User: The target is immunity protein 50 of a polymorphic toxin system from Frondihabitans, and the binder is a nanobody.

Target: MNVTAFLADSAETVNGKIYAMGIGWDLLVSPTFPFAFPRVALGVMIHVEWTETDVDHELRVHLETEDGVVIPMTQPDPREPEQRVTAEWGTTFRVGRPPALSPGSEQIVPFSLNVNDLTFPAPGGYSWVIVIDGEVEARLPLKVAVAPQPA

Starting design: QVQLQESGGGLVQAGDSLRLSCAASGRIVSIFFMGWFRQAPGKEREFVAASATTEFYADSVKGRFTISRNNAKNTVYLQMNSLKPEDTAVYYCVALVPEDDEEDGTKYMSLYWGQGTQVTVSS

Backbone model:
């Protein structure tokens, strides 16, 4: 499967369409770390080929540092003696074969994800990893840099 | 499948210092945080300190205990100064470790516990 994806300030999927605002960026800056950012959104368009129809597929998305350290989707509490922390977003999807499409046609399946209160522990390179059926299909780079402090 | 091994416990006198170590081994790609809990006889397990994005301490140990971490060795240390009889407990190491579910590959984080090391502070 081919994947088209982008970062956004917000994104919502309604009736098979992604409604996104504030796309076209891959850089965040902060004067201090750890850096808590209120929202990162992703839009994901999966191009499903004819031979991949009528079968369940699995989409998973997670965030890594350039060194491969997974960043959790929610901030863990070190004082909690028992916890399970979500480190990825995932969903299943399936497309049929509408009568209006000829054999060999591709179909687009849209998804959107909004991650609130995401904490970046350090400046550096990060990558959003998009996995379909256990295979990495796309990576969205995100640079997080130290902002110069005002004089 | 992460194993945590504490060391450095023992019997000391009030006012003494002691340094605990905890090394993580096994199938480890990374560790998100490491920390310490303790359990005195007849009491519930309580939080002591953790090294995460920042350092966290229970109020009862602030200023006396210092947590530090060597990420290259997957090891956390707890320097315990000015020890008191009420610090007597079994000290347990914890680690929050990113993992993949072996069945479906789902990414989650698990909290692992060590076997504990006894610290006894005599008056």
């Amino acid at each position: 499967m081919n994947v088209t994806a982008f970062l956004a300030d917000s994104a919502e999927t309604v009736n098979g369409k992604i409604y996104a605002m504030g796309i076209g960026w891959d850089l965040l800056v902060s004067p201090t770390f750890p850096f808590a950012f209120p929202r990162v959104a992703l839009g994901v368009m999966i191009h499903v080929e004819w031979t991949e129809t009528d079968v369940d597929h699995e989409l998973r998305v997670h965030l890594e540092t350039e060194d491969g350290v997974v960043i959790p989707m929610t901030q863990p509490d070190p004082r909690e003696p028992e916890q399970r922390v979500t480190a990825e977003w995932g969903t299943t999807f399936r497309v049929g074969r509408p009568p209006a499409l000829s054999p060999g046609s591709e179909q687009i399946v849209p998804f959107s994800l909004n991650v609130n209160d995401l904490t970046f522990p350090a400046p550096g390179g990060y990558s959003w990893v998009i996995v379909i059926d256990g295979e990495v299909e796309a990576r969205l780079p995100l640079k997080v840099a130290v902002a110069p402090q005002p004089a | 499948q992460v194993q945590l091994q504490e060391s450095g416990g023992g019997l000391v006198q009030a006012g003494d210092s002691l340094r605990l170590s905890c090394a993580a081994s096994g199938r480890i790609v990374s560790i998100f945080f490491m920390g310490w809990f303790r359990q005195a006889p007849g009491k519930e397990r309580e939080f002591v300190a953790a090294s995460a994005t920042t350092e966290f301490y229970a109020d009862s140990v602030k200023g006396r205990f210092t947590i530090s971490r060597n990420n290259a060795k997957n090891t956390v240390y707890l320097q315990m100064n000015s020890l008191k009889p009420e610090d007597t407990a079994v000290y347990y190491c914890v680690a929050l470790v990113p993992e993949d579910d072996e069945e479906d590959g789902t990414k989650y984080m698990s909290l692992y516990w060590g076997q504990g090391t006894q610290v006894t502070v005599s008056s």

How does this design sit?

Model: It cradles a proline-rich target loop. Numbering each chain sequentially, without an antibody scheme, binder F32 rests on target P72 and P76, binder F33, F47, A50 and F56 surround target P78, and binder F37, L111 and W113 meet target P81. CDR3 also forms backbone hydrogen bonds with target V85 and A87. All structures and binding effects here come from computation, not measurement.

User: Does the M109→I candidate outperform the starting design at binding?

Model: No, it is predicted to underperform. M109 in CDR3 lies against target P72, V85 and A87. Isoleucine branches near the backbone and may fit less well, though no reliable pose emerges to confirm this.

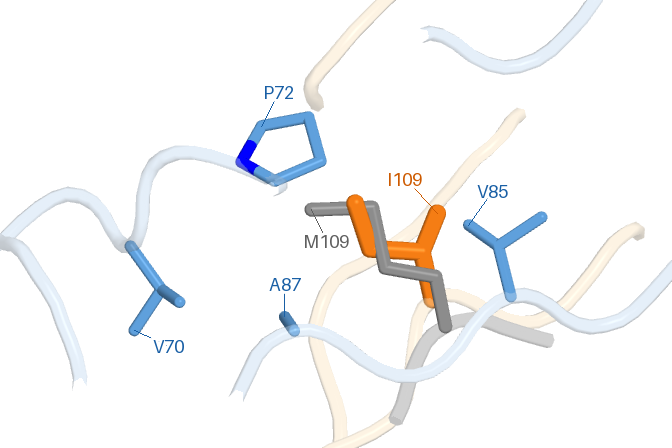
M109→I near target P72, V85 and A87, with the old side chain gray, the new one orange and target residues blue. The close-ups each come from a single predicted structure, whose polar contacts are dashed; the text follows the consensus of the predictions, so the two can differ.

User: Is F32→P worth pursuing?

Model: No, its modelled binding is worse, and its placement is uncertain. Aromatic rings stack well on prolines, so removing this CDR1 ring probably costs packing against target P72 and P76.

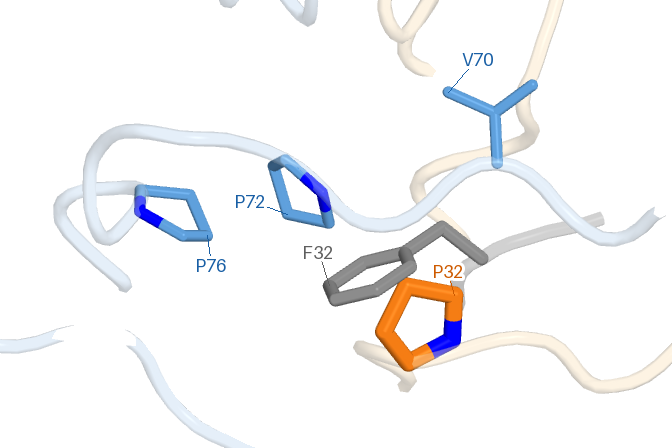
F32→P beside target V70, P72 and P76.

User: After G105→W, does the nanobody bind more or less avidly?

Model: Less avidly, the prediction suggests. The backbone of G105 in CDR3 hydrogen-bonds to target R60. Tryptophan might crowd that spot or restrict the loop, but its contacts are unresolved.

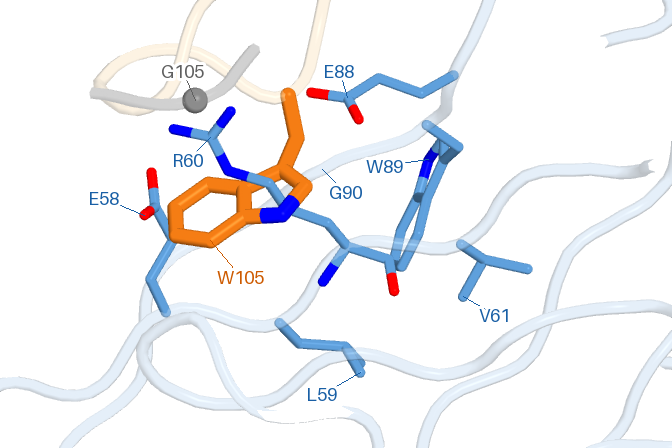
G105→W laid onto the earlier pose, near target R60, E88 and W89.

User: Is T106→E likely to make the binder stickier?

Model: No, it is expected to be less sticky. T106 in CDR3 touches target E88, so glutamate could bring like charges together. Without a dependable pose, that remains an inference.

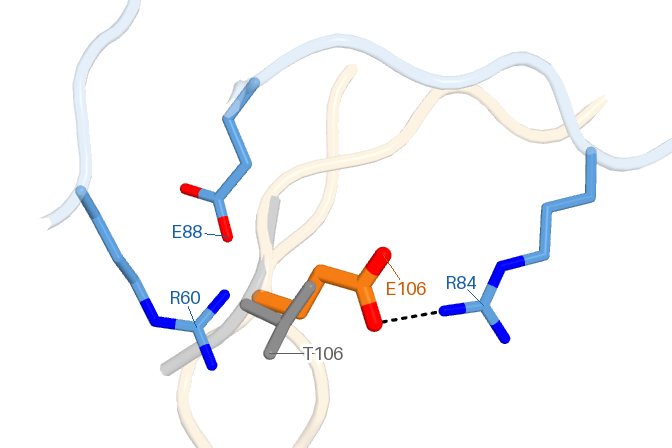
T106→E with target R60, R84 and E88.

User: With S30→G, would the binder hold the target more firmly?

Model: Yes, more firmly as computed, and this candidate becomes the incumbent. S30 in CDR1 leans on target V69, whereas glycine only grazes it. No added contact explains the gain, though removing a hydroxyl beside a nonpolar residue may help.

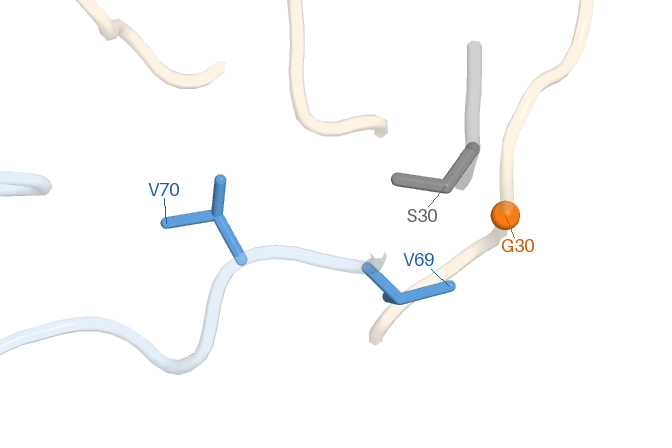
S30→G beside target V69 and V70.

User: Does A50→Q outperform that incumbent?

Model: No, it is predicted to underperform badly, with no convincing pose. A50 in CDR2 meets target P78 alongside several binder rings, probably leaving little room for a longer, polar side chain.

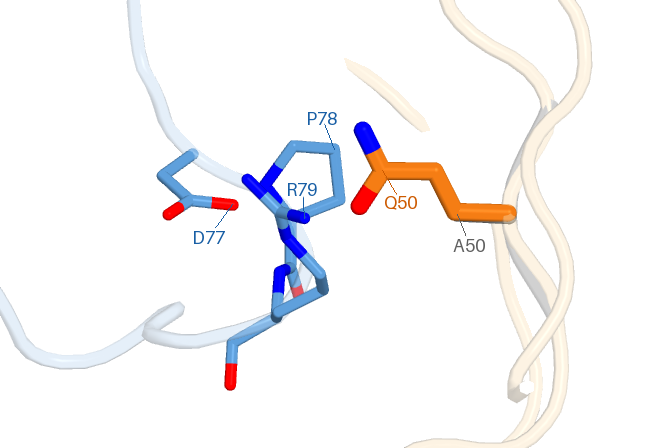
A50→Q laid onto the earlier pose, by target D77, P78 and R79.

User: Are G30→A, T53→V and Y108→F worth pursuing together?

Model: Yes, modelled binding improves, and all three carry forward. Binder A30 restores packing on target V69. In CDR2, V53 keeps threonine's contact with target P34 and trades P121 for T119. In CDR3, Y108 only brushes target A87, while F108 lies against target R84, which also gains a salt bridge to binder D101. Added nonpolar character may suit this surface, but this comparison cannot credit any single mutation.

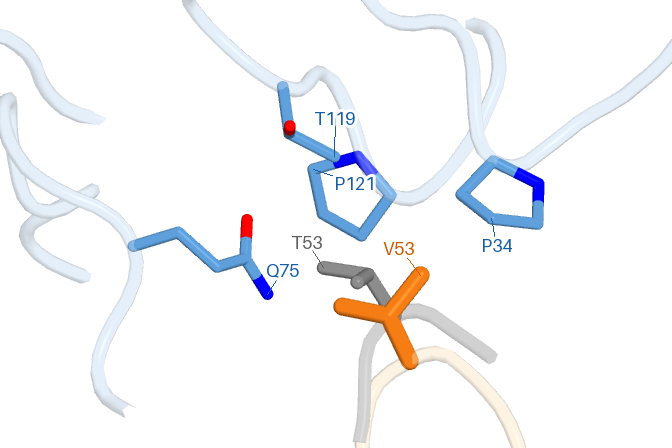
T53→V among target P34, Q75, T119 and P121.

User: After F33→L, F56→H and F108→H, is binding more or less avid?

Model: Far less avid, by prediction. In the incumbent, binder F33 and F56 both touch target P78, F56 also reaches target R79, and F108 meets target R84. Smaller or more polar replacements may weaken this packing, but their positions are uncertain and their effects inseparable.

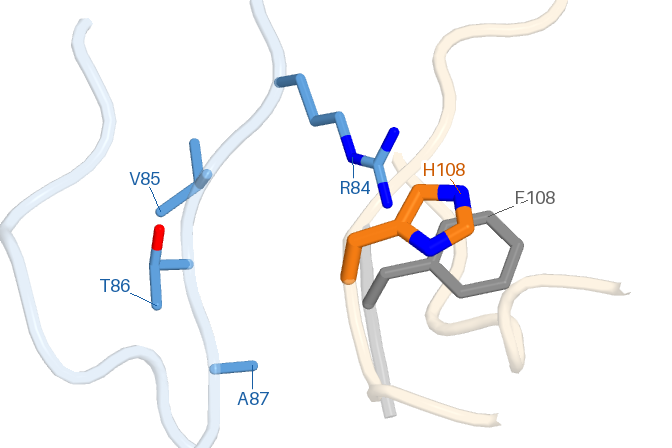
F108→H near target R84, V85, T86 and A87.

User: Is F108→Y alone likely to make it stickier?

Model: No, binding is expected to stay about the same, so F108 remains. Either ring rests on target R84, and the hydroxyl seems unimportant. The earlier joint gain therefore probably comes from binder A30, V53 or both.

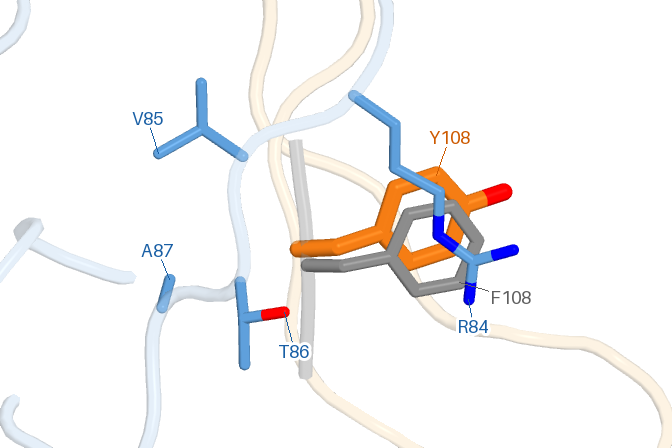
F108→Y near target R84, V85, T86 and A87.

User: Would F32→Q give a firmer hold?

Model: No, the computed hold is much weaker. Glutamine keeps contact with target P72 but loses P76, and binder L111 loses its packing on target E82 and its backbone bonds to Q83. Binder F33, F37 and L96 pick up target P76, R79 and Q83 respectively, apparently too little to replace a broad ring spanning the prolines.

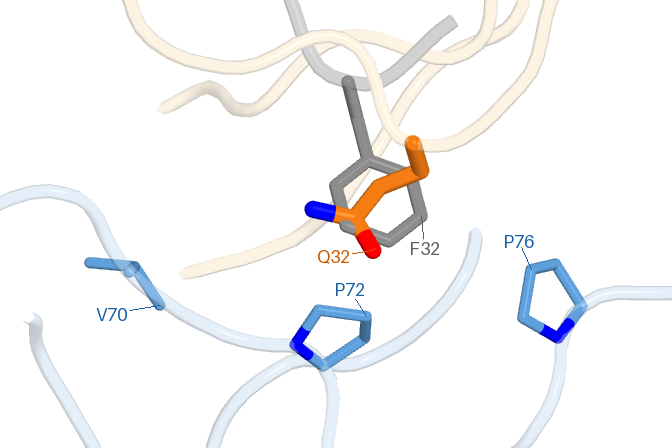
F32→Q beside target V70, P72 and P76.

User: Does T106→Y outperform the incumbent?

Model: No, it underperforms in the prediction. Tyrosine leaves target E88 for T86 and W89, and the nanobody shifts. New contacts form with target R79 and R84, but binder A50 loses target P78, V53 loses target P34, and the D101 salt bridge breaks. Accommodating the ring may pull CDR2 out of place.

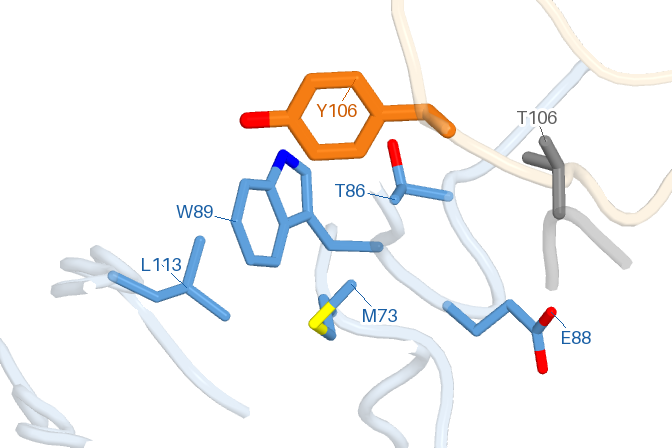
T106→Y near target T86, E88 and W89, with the old binder laid onto the new pose.

User: Is F33→M worth pursuing?

Model: No, modelled binding is far worse. Binder F33 in CDR1 sits against target P78. Methionine is also hydrophobic, so the flat, rigid ring may be what matters, although this candidate cannot be placed reliably.

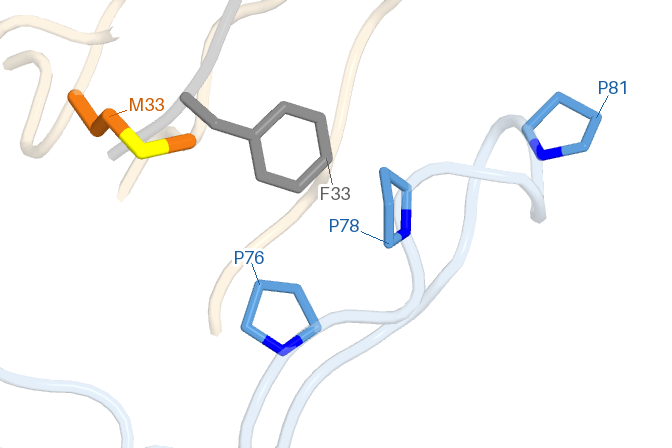
Binder F33→M with target P76, P78 and P81.

User: After P98→V, does it bind more or less avidly?

Model: More avidly, the prediction suggests, making this the incumbent. P98 in CDR3 only skims target V69 and V70, whereas valine settles against V69. The pose shifts: binder A30 moves from target V69 to P121, and F32 adds target T119 and P121. This packing seems to outweigh losing binder D101's salt bridge and T106's contact with target E88.

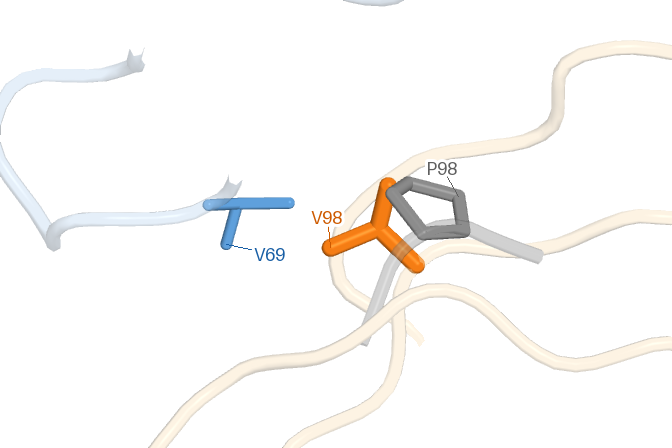
P98→V beside target V69, with the old binder laid onto the new pose.

User: Are I31→N, F32→L and L111→V together likely to make it stickier?

Model: No, it is expected to be much less sticky, and no trustworthy pose results. In the incumbent, I31 hardly reaches target P34 and P121, F32 spans target P72, P76, T119 and P121, and L111 meets target P81 and E82. Losing the ring is a plausible cause, given the other F32 candidates, but it is not isolated here.

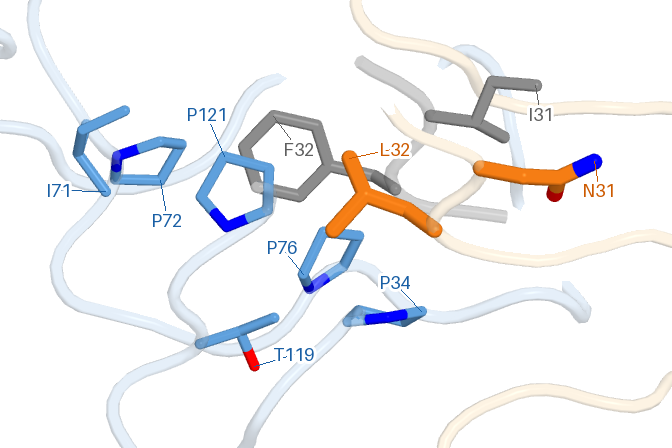
F32→L and I31→N among target P34, P72, P76 and P121.

User: With F56→V, would it hold on more firmly?

Model: No, the computed hold is about as firm, and F56 stays. Valine gives up target P78 but keeps R79, which gains a backbone hydrogen bond involving binder Y57. That may offset the lost packing.

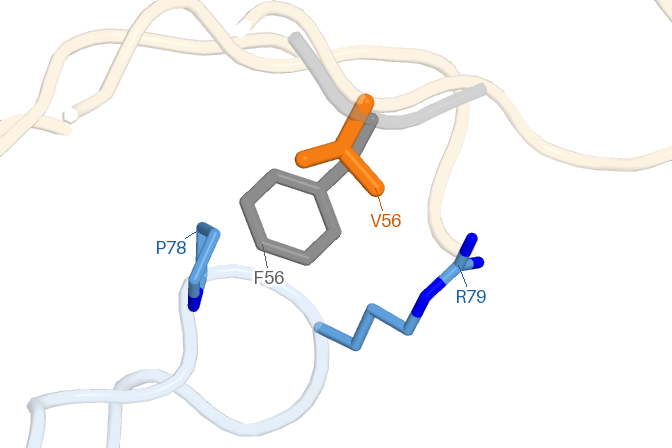
F56→V beside target P78 and R79.

User: Does V98→L outperform the incumbent?

Model: No, it is predicted to underperform. Both side chains touch target V69, so the contacts do not explain the difference. Valine's shape may simply fit better than leucine's or proline's.

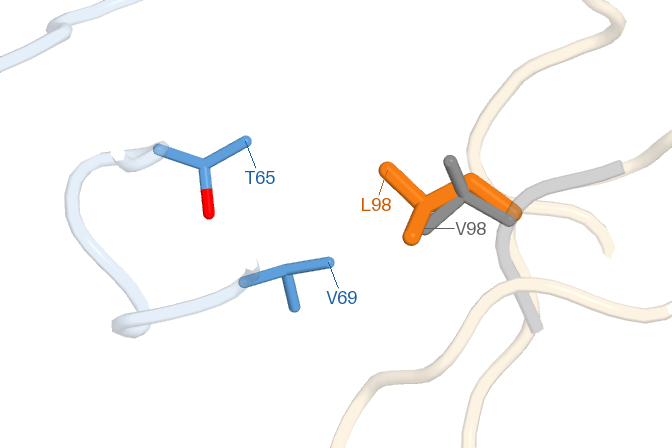
V98→L near target T65 and V69.

User: Which design is best overall?

Model: The one carrying S30→A, T53→V, P98→V and Y108→F, which is predicted to bind far better than the start, with a confidently modelled interface.

Final design: QVQLQESGGGLVQAGDSLRLSCAASGRIVAIFFMGWFRQAPGKEREFVAASAVTEFYADSVKGRFTISRNNAKNTVYLQMNSLKPEDTAVYYCVALVVEDDEEDGTKFMSLYWGQGTQVTVSS

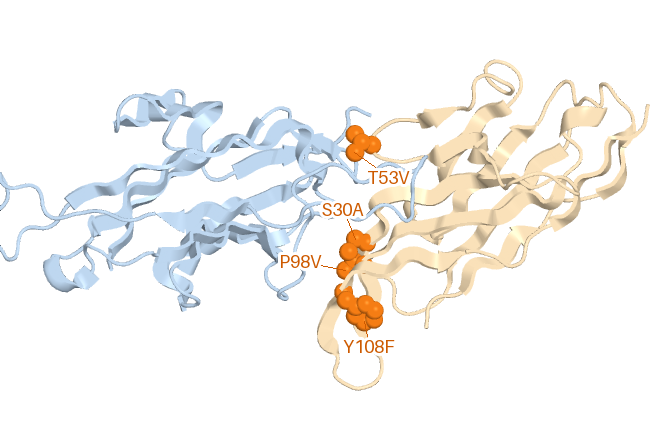
The final complex, with the target pale blue, the binder pale orange and side chains that differ from the start as orange spheres.

User: What does this target want from a binder?

Model: The predictions favor closely fitted nonpolar packing around its prolines. They favor aromatic rings at binder 32, against target P72, P76 and P121, and at binder 33, against target P76, P78 and P81, with a small residue at binder 50. Binder F37, F47, L111 and W113 line the same loop, though none is tested alone.

Around that core, they prefer valine at binder 98 against target V69, and methionine over isoleucine at binder 109 against target P72. Binder A30 and V53, near target P121 and P34, are supported only jointly. Binder 56 tolerates valine, and 108 accepts phenylalanine or tyrosine. The predictions argue against tryptophan at binder 105, glutamate or tyrosine at 106, leucine at 98, and especially against a long polar side chain at 50 or giving up the rings at 32 and 33.